Engineer: The starting design is an antibody Fv against the C-terminal domain of human VPS28, vacuolar protein sorting-associated protein 28 homolog.

Target: NLNRCIADVVSLFITVMDKLRLEIRAMDEIQPDLRELMETMHRMSHLPPDFEGRQTVSQWLQTLSGMSASDELDDSQVRQMLFDLESAYNAFNRFLH

Starting design: VH: EVQLVQSGAEVKKPGASVKVSCKASGYIFLDHRIHWVRQAPGQGLEWIGGISPLIGKAVYRRKFQGRVTMTADTSTSTVYMELSSLRSEDTAVYYCARQQGLFNLYVWGQGTLVTVSS VL: DVQVTQSPSSLSASVGDRVTITCRSSQSLEDSYYGDGLSWYLHKPGKAPQLLIYEASKRESGVPDRFSGSGSGTDFTLTISSLQPEDFATYYCMQELSSPPTFGQGTKVEIK

Structure prediction before any mutation:
Amino acid sequence: NLNRCIADVVSLFITVMDKLRLEIRAMDEIQPDLRELMETMHRMSHLPPDFEGRQTVSQWLQTLSGMSASDELDDSQVRQMLFDLESAYNAFNRFLH
Amino acid sequence: EVQLVQSGAEVKKPGASVKVSCKASGYIFLDHRIHWVRQAPGQGLEWIGGISPLIGKAVYRRKFQGRVTMTADTSTSTVYMELSSLRSEDTAVYYCARQQGLFNLYVWGQGTLVTVSS
Amino acid sequence: DVQVTQSPSSLSASVGDRVTITCRSSQSLEDSYYGDGLSWYLHKPGKAPQLLIYEASKRESGVPDRFSGSGSGTDFTLTISSLQPEDFATYYCMQELSSPPTFGQGTKVEIK
Repeated sequence: NLNRCIADVVSLFITVMDKLRLEIRAMDEIQPDLRELMETMHRMSHLPPDFEGRQTVSQWLQTLSGMSASDELDDSQVRQMLFDLESAYNAFNRFLH
Repeated sequence: EVQLVQSGAEVKKPGASVKVSCKASGYIFLDHRIHWVRQAPGQGLEWIGGISPLIGKAVYRRKFQGRVTMTADTSTSTVYMELSSLRSEDTAVYYCARQQGLFNLYVWGQGTLVTVSS
Repeated sequence: DVQVTQSPSSLSASVGDRVTITCRSSQSLEDSYYGDGLSWYLHKPGKAPQLLIYEASKRESGVPDRFSGSGSGTDFTLTISSLQPEDFATYYCMQELSSPPTFGQGTKVEIK
């Protein structure tokens, strides 16, 4: 269901960005949402394989894979992730237009 | 017009609790985090905490941890801050403010005076 | 917690004067992805605070050109190029790079 995938992707981007903006930054708060975001994007057959959001989320998932559940992103990582996700979300919105 | 309208002034005794409301209008309530900032008489501004109505989670300054609870009611577009075990030093004007972007507190409520006196 | 300290605590000025307020942070507020994590607020008695400057130097929408922010790292300045009657207020800097966000103690700008 394409409409459900679109809604889920939008919701997941916004949720992770809200967490970062509120300074919720533990691995076990962030990683599950990013993993679901990646999985949902993979179910979207019309989303290009080179969509920048795939690379962005994949790179962050790799970084998070080296962390323990209660480890927290540092200040730099929070700002970098927020910036990266805002860029990817804007690109996703442009793709839908 | 974006507005945050707070509940009226409160007078409380030490040891009691106060719950201040902040009703939002003029924008999509779930799109923005709401923060609480207070100013005690003769003092500067102090951040208390913030809440995301979208995810229903709040963060609090460590000084207030255990005494403050922030909640959001999406059906009424209202955020609440409850501060318990009140002390005389909690006498202050309490403001809610809407976060925009990174941490810009652009839209503010009118403030709620809470007086704690024996 | 990161501490921010303003100087001076108060000042007296006349309409038309150039006013400079400084804010020093106990640690660097430098940010490679956004502007430096420092903002300036104006606060008048009986009114809500008003955001003037964010990310050290970016002027908020609707804020007059006479307000400018500068500086980086640990040292920041708010400048009012030509003070107007409505500018007599208390000014606060706030750091938001590191949680929790913290305000300076305030600078009261009084008419003289």

How does it sit?

Analyst: All structures and outcomes here are computed predictions, with no experimental measurements behind them. H: and L: mark the antibody's heavy and light chains, unprefixed residues are the target's, and numbering is sequential along each chain.

The antibody covers a mostly helical surface. In CDR-H1, H:Arg33 lies against Leu22 and forms a salt bridge with Asp18, close to the similarly charged Arg21. In CDR-H2, H:Ser52 hydrogen-bonds to Asp18, while H:Leu54 rests on Ile14. On the light side, L:Asp31 and L:Glu96 pair with Arg79, and the CDR-L1 aromatics L:Tyr33 and L:Tyr34 meet Phe83.

Engineer: What does H:Arg33Trp + H:Ala58Tyr + L:Ser98Asn do?

Analyst: This mutant is predicted to be very harmful. It has no reliable placement on the target, so its contacts cannot be read. Tryptophan cannot keep the Asp18 salt bridge, and the new rings may crowd the area around Leu22, but no single mutation can be blamed.

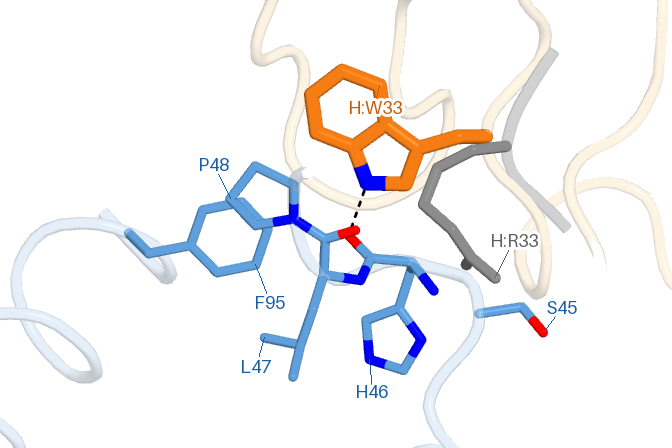
H:Arg33Trp with the old binder overlaid on the new pose, showing the old side chain in gray, the new in orange, and target residues including His46, Leu47 and Phe95 in blue. The close-ups each come from a single predicted structure, whose polar contacts are dashed; the discussion ignores those that don't recur across predictions.

Engineer: How about H:Ile51Tyr + H:Leu54His + L:Leu97Asp?

Analyst: It is predicted to be harmless, without a clear gain, so the parent sequence, our best so far, stays. H:His54 keeps the Ile14 contact and hydrogen-bonds to Thr15 and the Ser11 backbone. L:Asp97 gains a salt bridge with Arg79 but approaches Asp75, so attraction and repulsion may cancel. H:Tyr51 only grazes Leu22, as isoleucine does.

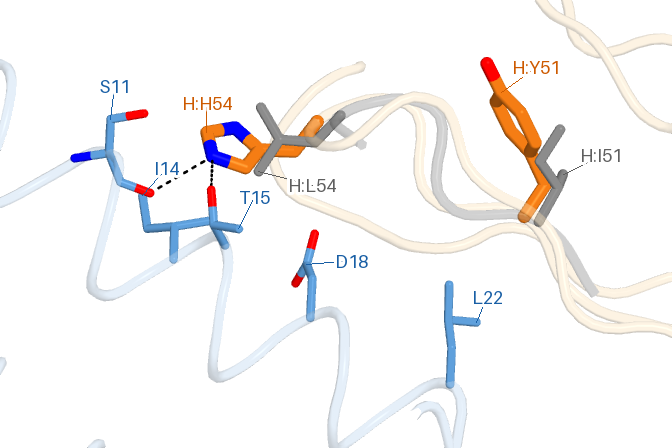
H:Leu54His + H:Ile51Tyr, with Ser11, Ile14, Thr15, Asp18 and Leu22.

Engineer: And H:Ser52Val + H:Leu54Asn + L:Tyr33Thr?

Analyst: That is expected to reduce affinity sharply, and no dependable pose emerges. Valine lacks the hydroxyl that bonds to Asp18, asparagine offers Ile14 a less greasy partner, and threonine is probably too short to replace a tyrosine spanning Arg79, Gln80 and Phe83.

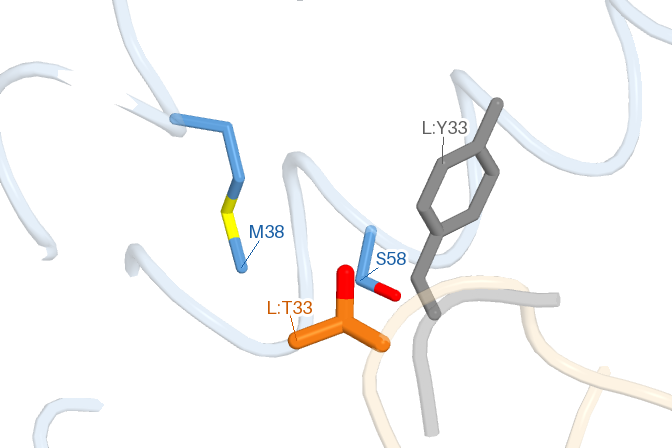
L:Tyr33Thr, with the old binder overlaid on the new pose, beside Met38 and Ser58.

Engineer: What happens with H:Arg33Ile + H:Leu54Lys + L:Glu30Tyr?

Analyst: This mutant is predicted to bind much more tightly and becomes the parent sequence. H:Ile33 still fits against Asp18, Arg21 and Leu22, giving up the salt bridge but removing a positive charge beside Arg21. Plausibly, a compact neutral side chain relieves repulsion without tryptophan's bulk. H:Lys54 retains Ile14 and adds a hydrogen bond to Ser11, while light position 30 makes no lasting contact either way. H:Lys57 loses its contacts with Ile24 and Glu29. Each mutation's share of the gain is unknown.

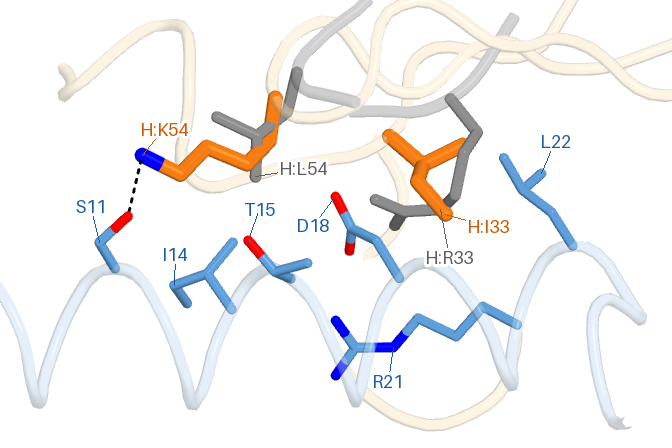
H:Arg33Ile + H:Leu54Lys, with Ser11, Ile14, Asp18, Arg21 and Leu22.

Engineer: What about H:Gly50Tyr + H:Gly101Glu + L:Tyr34Leu?

Analyst: It is expected to hurt badly, leaving the pose uncertain. H:Gly50 lies just beside Leu22, and H:Gly101 beside Arg21 and Glu86, so larger residues may not fit. Leucine also cannot make L:Tyr34's hydrogen bonds to Glu86 and the Phe83 backbone.

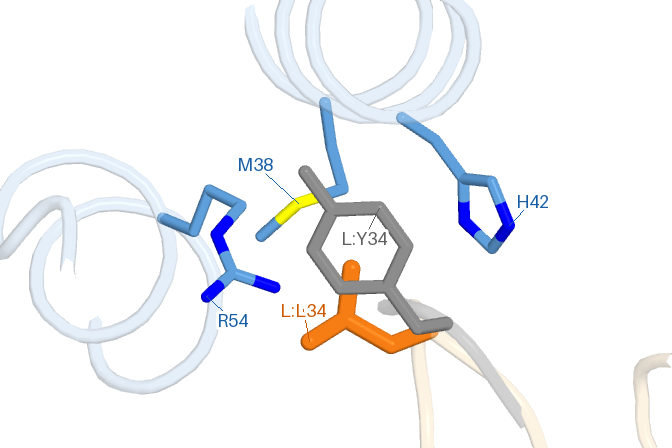
L:Tyr34Leu, with the old binder overlaid on the new pose, beside Met38, His42 and Arg54.

Engineer: How does H:Lys54Leu + L:Asp31Ala + L:Ser99Tyr fare?

Analyst: It is predicted to bind far more weakly. H:Leu54 loses the Ser11 hydrogen bond, L:Ala31 touches Arg79 without pairing with its charge, and L:Tyr99 meets Glu23 as serine does. The CDR-L1 tyrosines also lose their hydrogen bonds to Gln80 and the Phe83 backbone, suggesting that a loosened light-chain patch contributes.

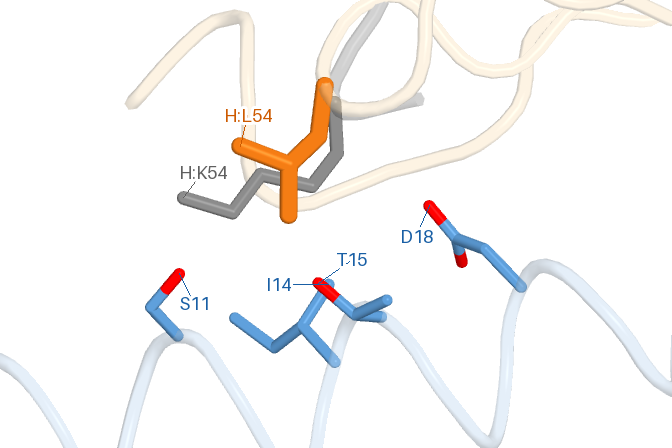
H:Lys54Leu, with Ser11, Ile14, Thr15 and Asp18.

Engineer: And H:Asp31Phe + H:Ile55His + L:Asp31Tyr?

Analyst: The combination is predicted to be very harmful, with no trustworthy pose. In the parent sequence, H:Ile55 nestles against Thr15, Lys19 and Leu22, and L:Asp31 pairs with Arg79. Disturbing either could matter, whereas H:Asp31 only brushes Ile14 and Tyr89 and has less to lose.

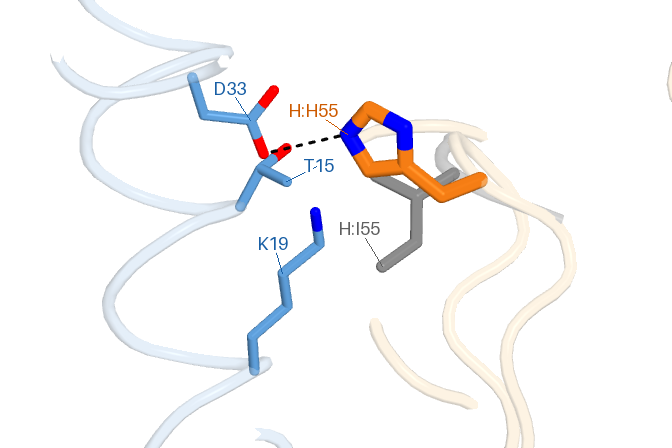
H:Ile55His, with the old binder overlaid on the new pose, beside Thr15, Lys19 and Asp33.

Engineer: What comes of H:His32Tyr + H:Asn104Ile + L:Ser32Glu?

Analyst: These mutations are expected to enhance affinity and are carried forward together. None of the positions touches the target consistently, before or after. L:Tyr34 gains packing against Leu82, which may reflect a shift in loop shape, but direct contacts do not explain the result.

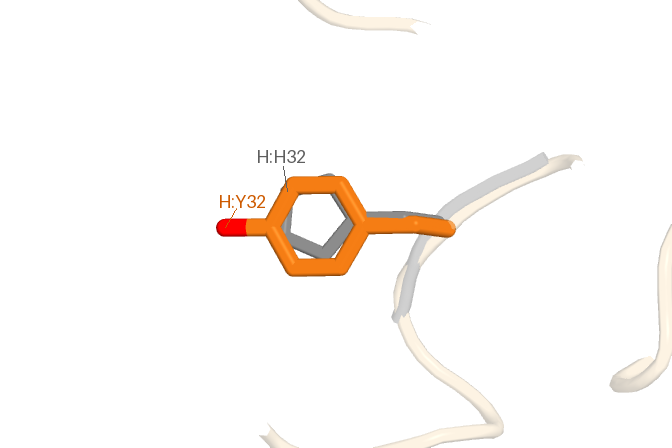
H:His32Tyr, with no target residue near enough to draw.

Engineer: What does H:Leu30Arg + H:Ile55Tyr + L:Leu97Gln do?

Analyst: It is expected to reduce affinity greatly. H:Tyr55 keeps Lys19 but trades Thr15 and Leu22 for Ile24 and a hydrogen bond to Glu29. L:Gln97 adds a backbone hydrogen bond to Arg79, and H:Arg30 remains peripheral. Meanwhile, L:Asp31 loses its salt bridge and L:Tyr34 leaves Leu82. The new hydrogen bonds apparently do not repay the lost packing and charge pairing.

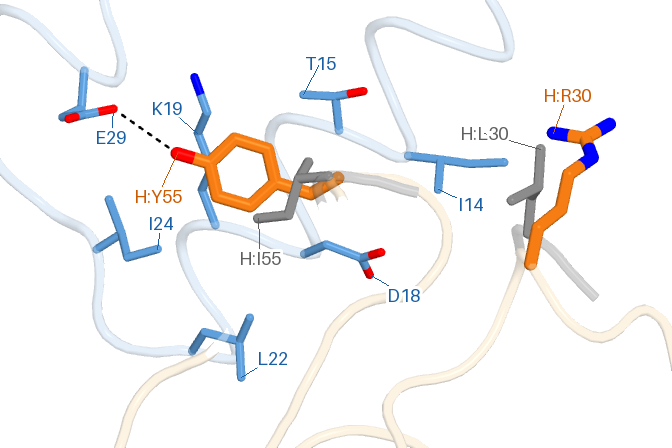
H:Ile55Tyr + H:Leu30Arg, with Ile14, Thr15, Lys19, Leu22, Ile24 and Glu29.

Engineer: How about H:Gly56Arg + H:Phe103Gly + L:Glu60Ala?

Analyst: This mutant is predicted to be harmful, though with some doubt, and is not kept. Neither the old nor the new residues engage the target steadily, and H:Ile55 even gains contact with Asp18. Removing or adding glycine can change loop flexibility, but the contacts offer no explanation.

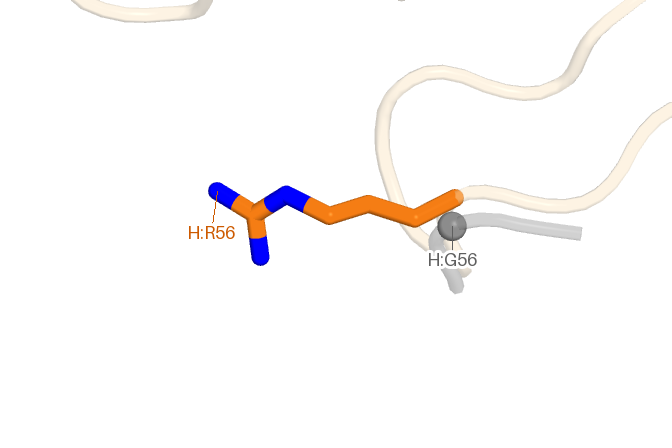
H:Gly56Arg, with no target residue near enough to draw.

Engineer: And H:Asp31Phe + H:Gln100Glu + H:Tyr106Asp?

Analyst: This set is predicted to be helpful and gives the new parent sequence. H:Phe31 covers both Val10 and Ile14, where aspartate reaches only Ile14, and a nonpolar ring plausibly suits that patch. Its earlier appearance came with different companion mutations, which may account for that loss. H:Glu100 and H:Asp106 make no stable contact, but in their loop, CDR-H3, the H:Gly101 backbone now bonds to Arg21 and H:Leu102 meets Arg79.

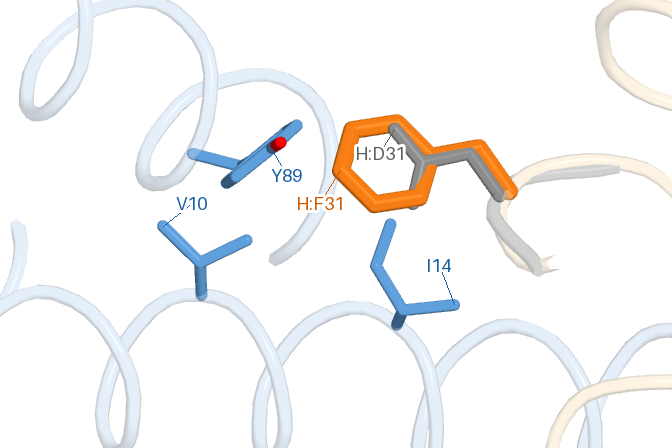
H:Asp31Phe, with Val10, Ile14 and Tyr89.

Engineer: What about H:Ser52Val + L:Asp31Gln + L:Tyr34Phe?

Analyst: It is predicted to bind more weakly. Packing survives at each mutated site, but H:Val52 loses the hydrogen bond to Asp18, and L:Phe34 those to Glu86 and the Phe83 backbone. L:Gln31 replaces the Arg79 salt bridge with a hydrogen bond, and H:Lys54 leaves Ser11 and Ile14. Similar shape seems insufficient without the matching polar groups.

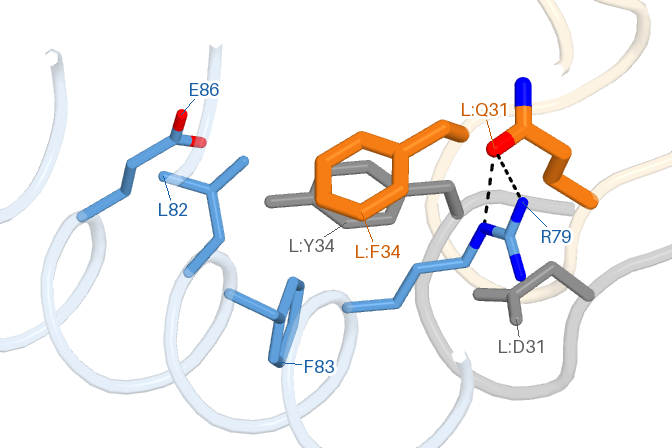
L:Tyr34Phe + L:Asp31Gln, with Arg79, Leu82, Phe83 and Glu86.

Engineer: What happens with H:Lys54Leu + H:Asp106Tyr + L:Leu97Lys?

Analyst: Predicted affinity is about unchanged, so the parent sequence stays. H:Leu54 holds Ile14 but drops the hydrogen bonds to Ser11 and Thr15, and H:Gly101 loses its bond to Arg21. L:Lys97 adds a backbone bond to Arg79. That arginine loses its salt bridge with L:Asp31 but gains one with L:Glu96, so one acid may stand in for another.

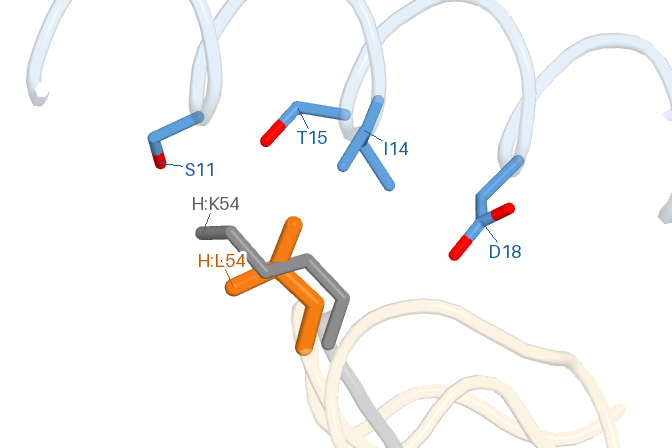
H:Lys54Leu, shown beside Ser11, Ile14, Thr15 and Asp18.

Engineer: And H:Lys54Leu + H:Gln99Ala + H:Asp106Tyr?

Analyst: This is predicted to be harmless too, and is not adopted. Leucine again keeps only Ile14, and H:Ala99 gives up a marginal touch on Arg21. H:Leu102 leaves Arg79, while L:Ser99 gains a hydrogen bond to Glu23. These two mutants suggest that neither H:Lys54 nor H:Asp106 is essential, and that the earlier large loss involving H:Lys54Leu owes more to its light-chain companions.

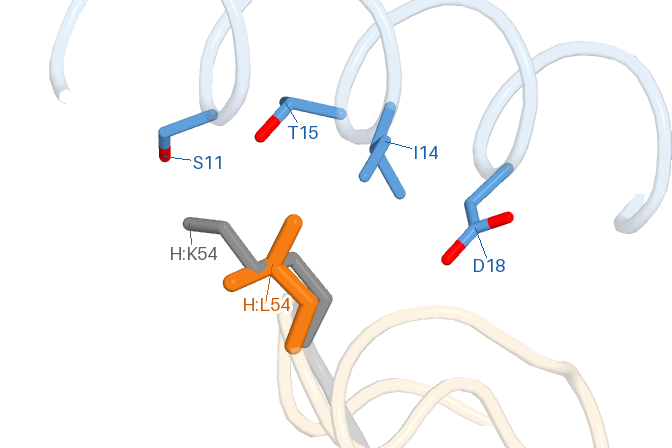
H:Lys54Leu, with target residues Ser11, Ile14, Thr15 and Asp18.

Engineer: How does H:Gly50Tyr + H:Lys54Ser + H:Gly101Asn fare?

Analyst: It is expected to hurt severely, and its placement is unresolved. Serine has less reach toward Ser11 and Ile14, though that position accepts varied residues. The glycines are likelier culprits, since both mutants replacing this pair lose a reliable pose, perhaps through crowding near Arg21 and Leu22.

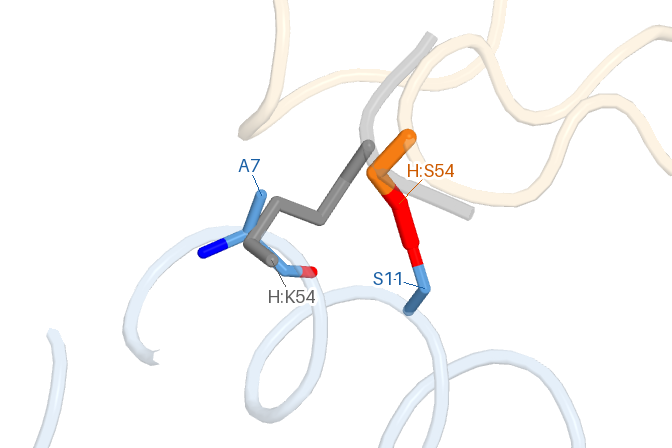
H:Lys54Ser, with the old binder overlaid on the new pose, beside Ala7 and Ser11.

Engineer: What comes of H:Phe31Met + H:Gly101Val + L:Tyr33Met?

Analyst: The mutations are expected to reduce affinity. H:Met31 contacts Tyr89 instead of Val10 and Ile14, and H:Val101 loses the backbone bond to Arg21. L:Met33 still lies against Gln80 and Phe83 but lacks tyrosine's hydrogen bond to Gln80. H:Leu102 also leaves Arg79, and L:Tyr34 leaves Leu82, so the cost may be spread over several sites.

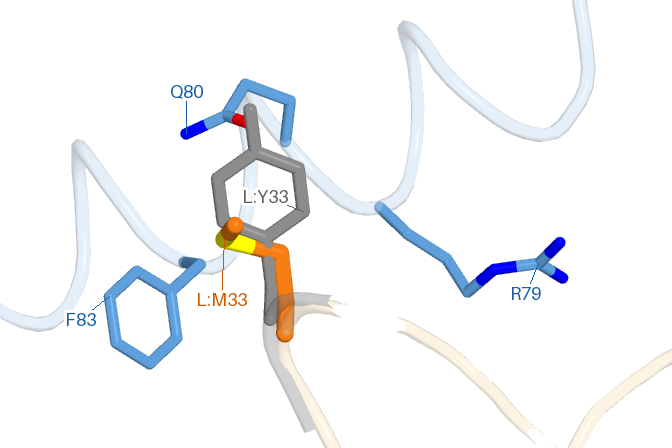
L:Tyr33Met, with Arg79, Gln80 and Phe83.

Engineer: What about H:Leu30Ile + H:Ile33Ala + H:Ser52Pro?

Analyst: That mutant is predicted to bind much more weakly, with no credible pose to inspect. Alanine probably leaves a gap against Asp18, Arg21 and Leu22. Proline removes the hydroxyl that bonds to Asp18 and may distort CDR-H2. H:Leu30 hardly reaches the target, making it a less obvious cause.

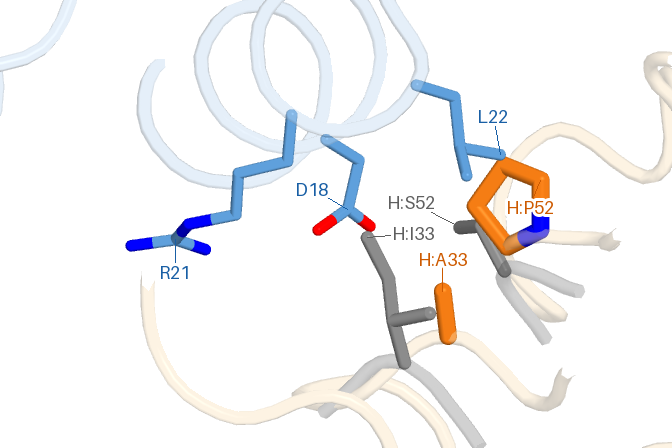
H:Ile33Ala + H:Ser52Pro, with Asp18, Arg21 and Leu22.

Engineer: Which design comes out best overall?

Analyst: It combines H:Arg33Ile + H:Leu54Lys + L:Glu30Tyr, then H:His32Tyr + H:Asn104Ile + L:Ser32Glu, then H:Asp31Phe + H:Gln100Glu + H:Tyr106Asp. It is predicted to bind far more tightly than the starting design, with a confidently modelled interface.

Final design: VH: EVQLVQSGAEVKKPGASVKVSCKASGYIFLFYIIHWVRQAPGQGLEWIGGISPKIGKAVYRRKFQGRVTMTADTSTSTVYMELSSLRSEDTAVYYCARQEGLFILDVWGQGTLVTVSS VL: DVQVTQSPSSLSASVGDRVTITCRSSQSLYDEYYGDGLSWYLHKPGKAPQLLIYEASKRESGVPDRFSGSGSGTDFTLTISSLQPEDFATYYCMQELSSPPTFGQGTKVEIK

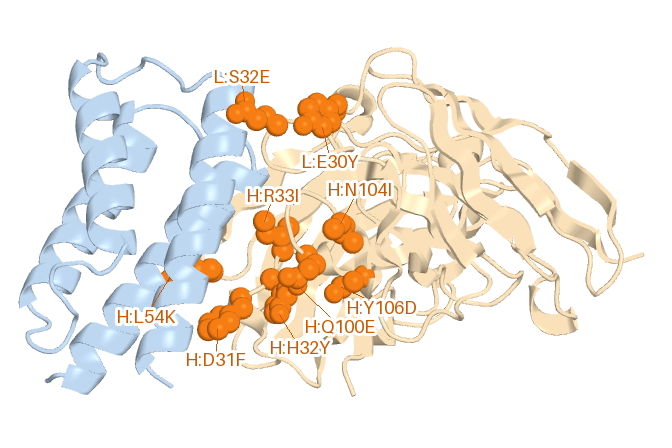
The whole final complex, with the target pale blue, the binder pale orange, and side chains that differ from the start as orange spheres.

Engineer: What does this target want from a binder?

Analyst: Because the mutations come in groups, individual preferences are inferences. On the heavy chain, the predictions favor an aromatic H:Phe31 over Val10 and Ile14, a medium-sized nonpolar H:Ile33 beside Arg21 and Leu22, and the small hydroxyl of H:Ser52 for Asp18. They also favor keeping aliphatic H:Ile55 against Thr15 and Lys19. Heavy position 54 is more forgiving, with lysine, leucine and histidine all reaching Ile14.

On the light chain, they favor an acid for Arg79, normally L:Asp31, together with L:Tyr33 and L:Tyr34. These rings cover Phe83 while their hydroxyls can bond to Gln80, Glu86 and the Phe83 backbone.

The predictions argue against enlarging H:Gly50 and H:Gly101, placing very large or very small residues at heavy position 33, putting rings at heavy position 55, and stripping away the polar groups that meet Asp18, Arg79, Gln80 and Glu86.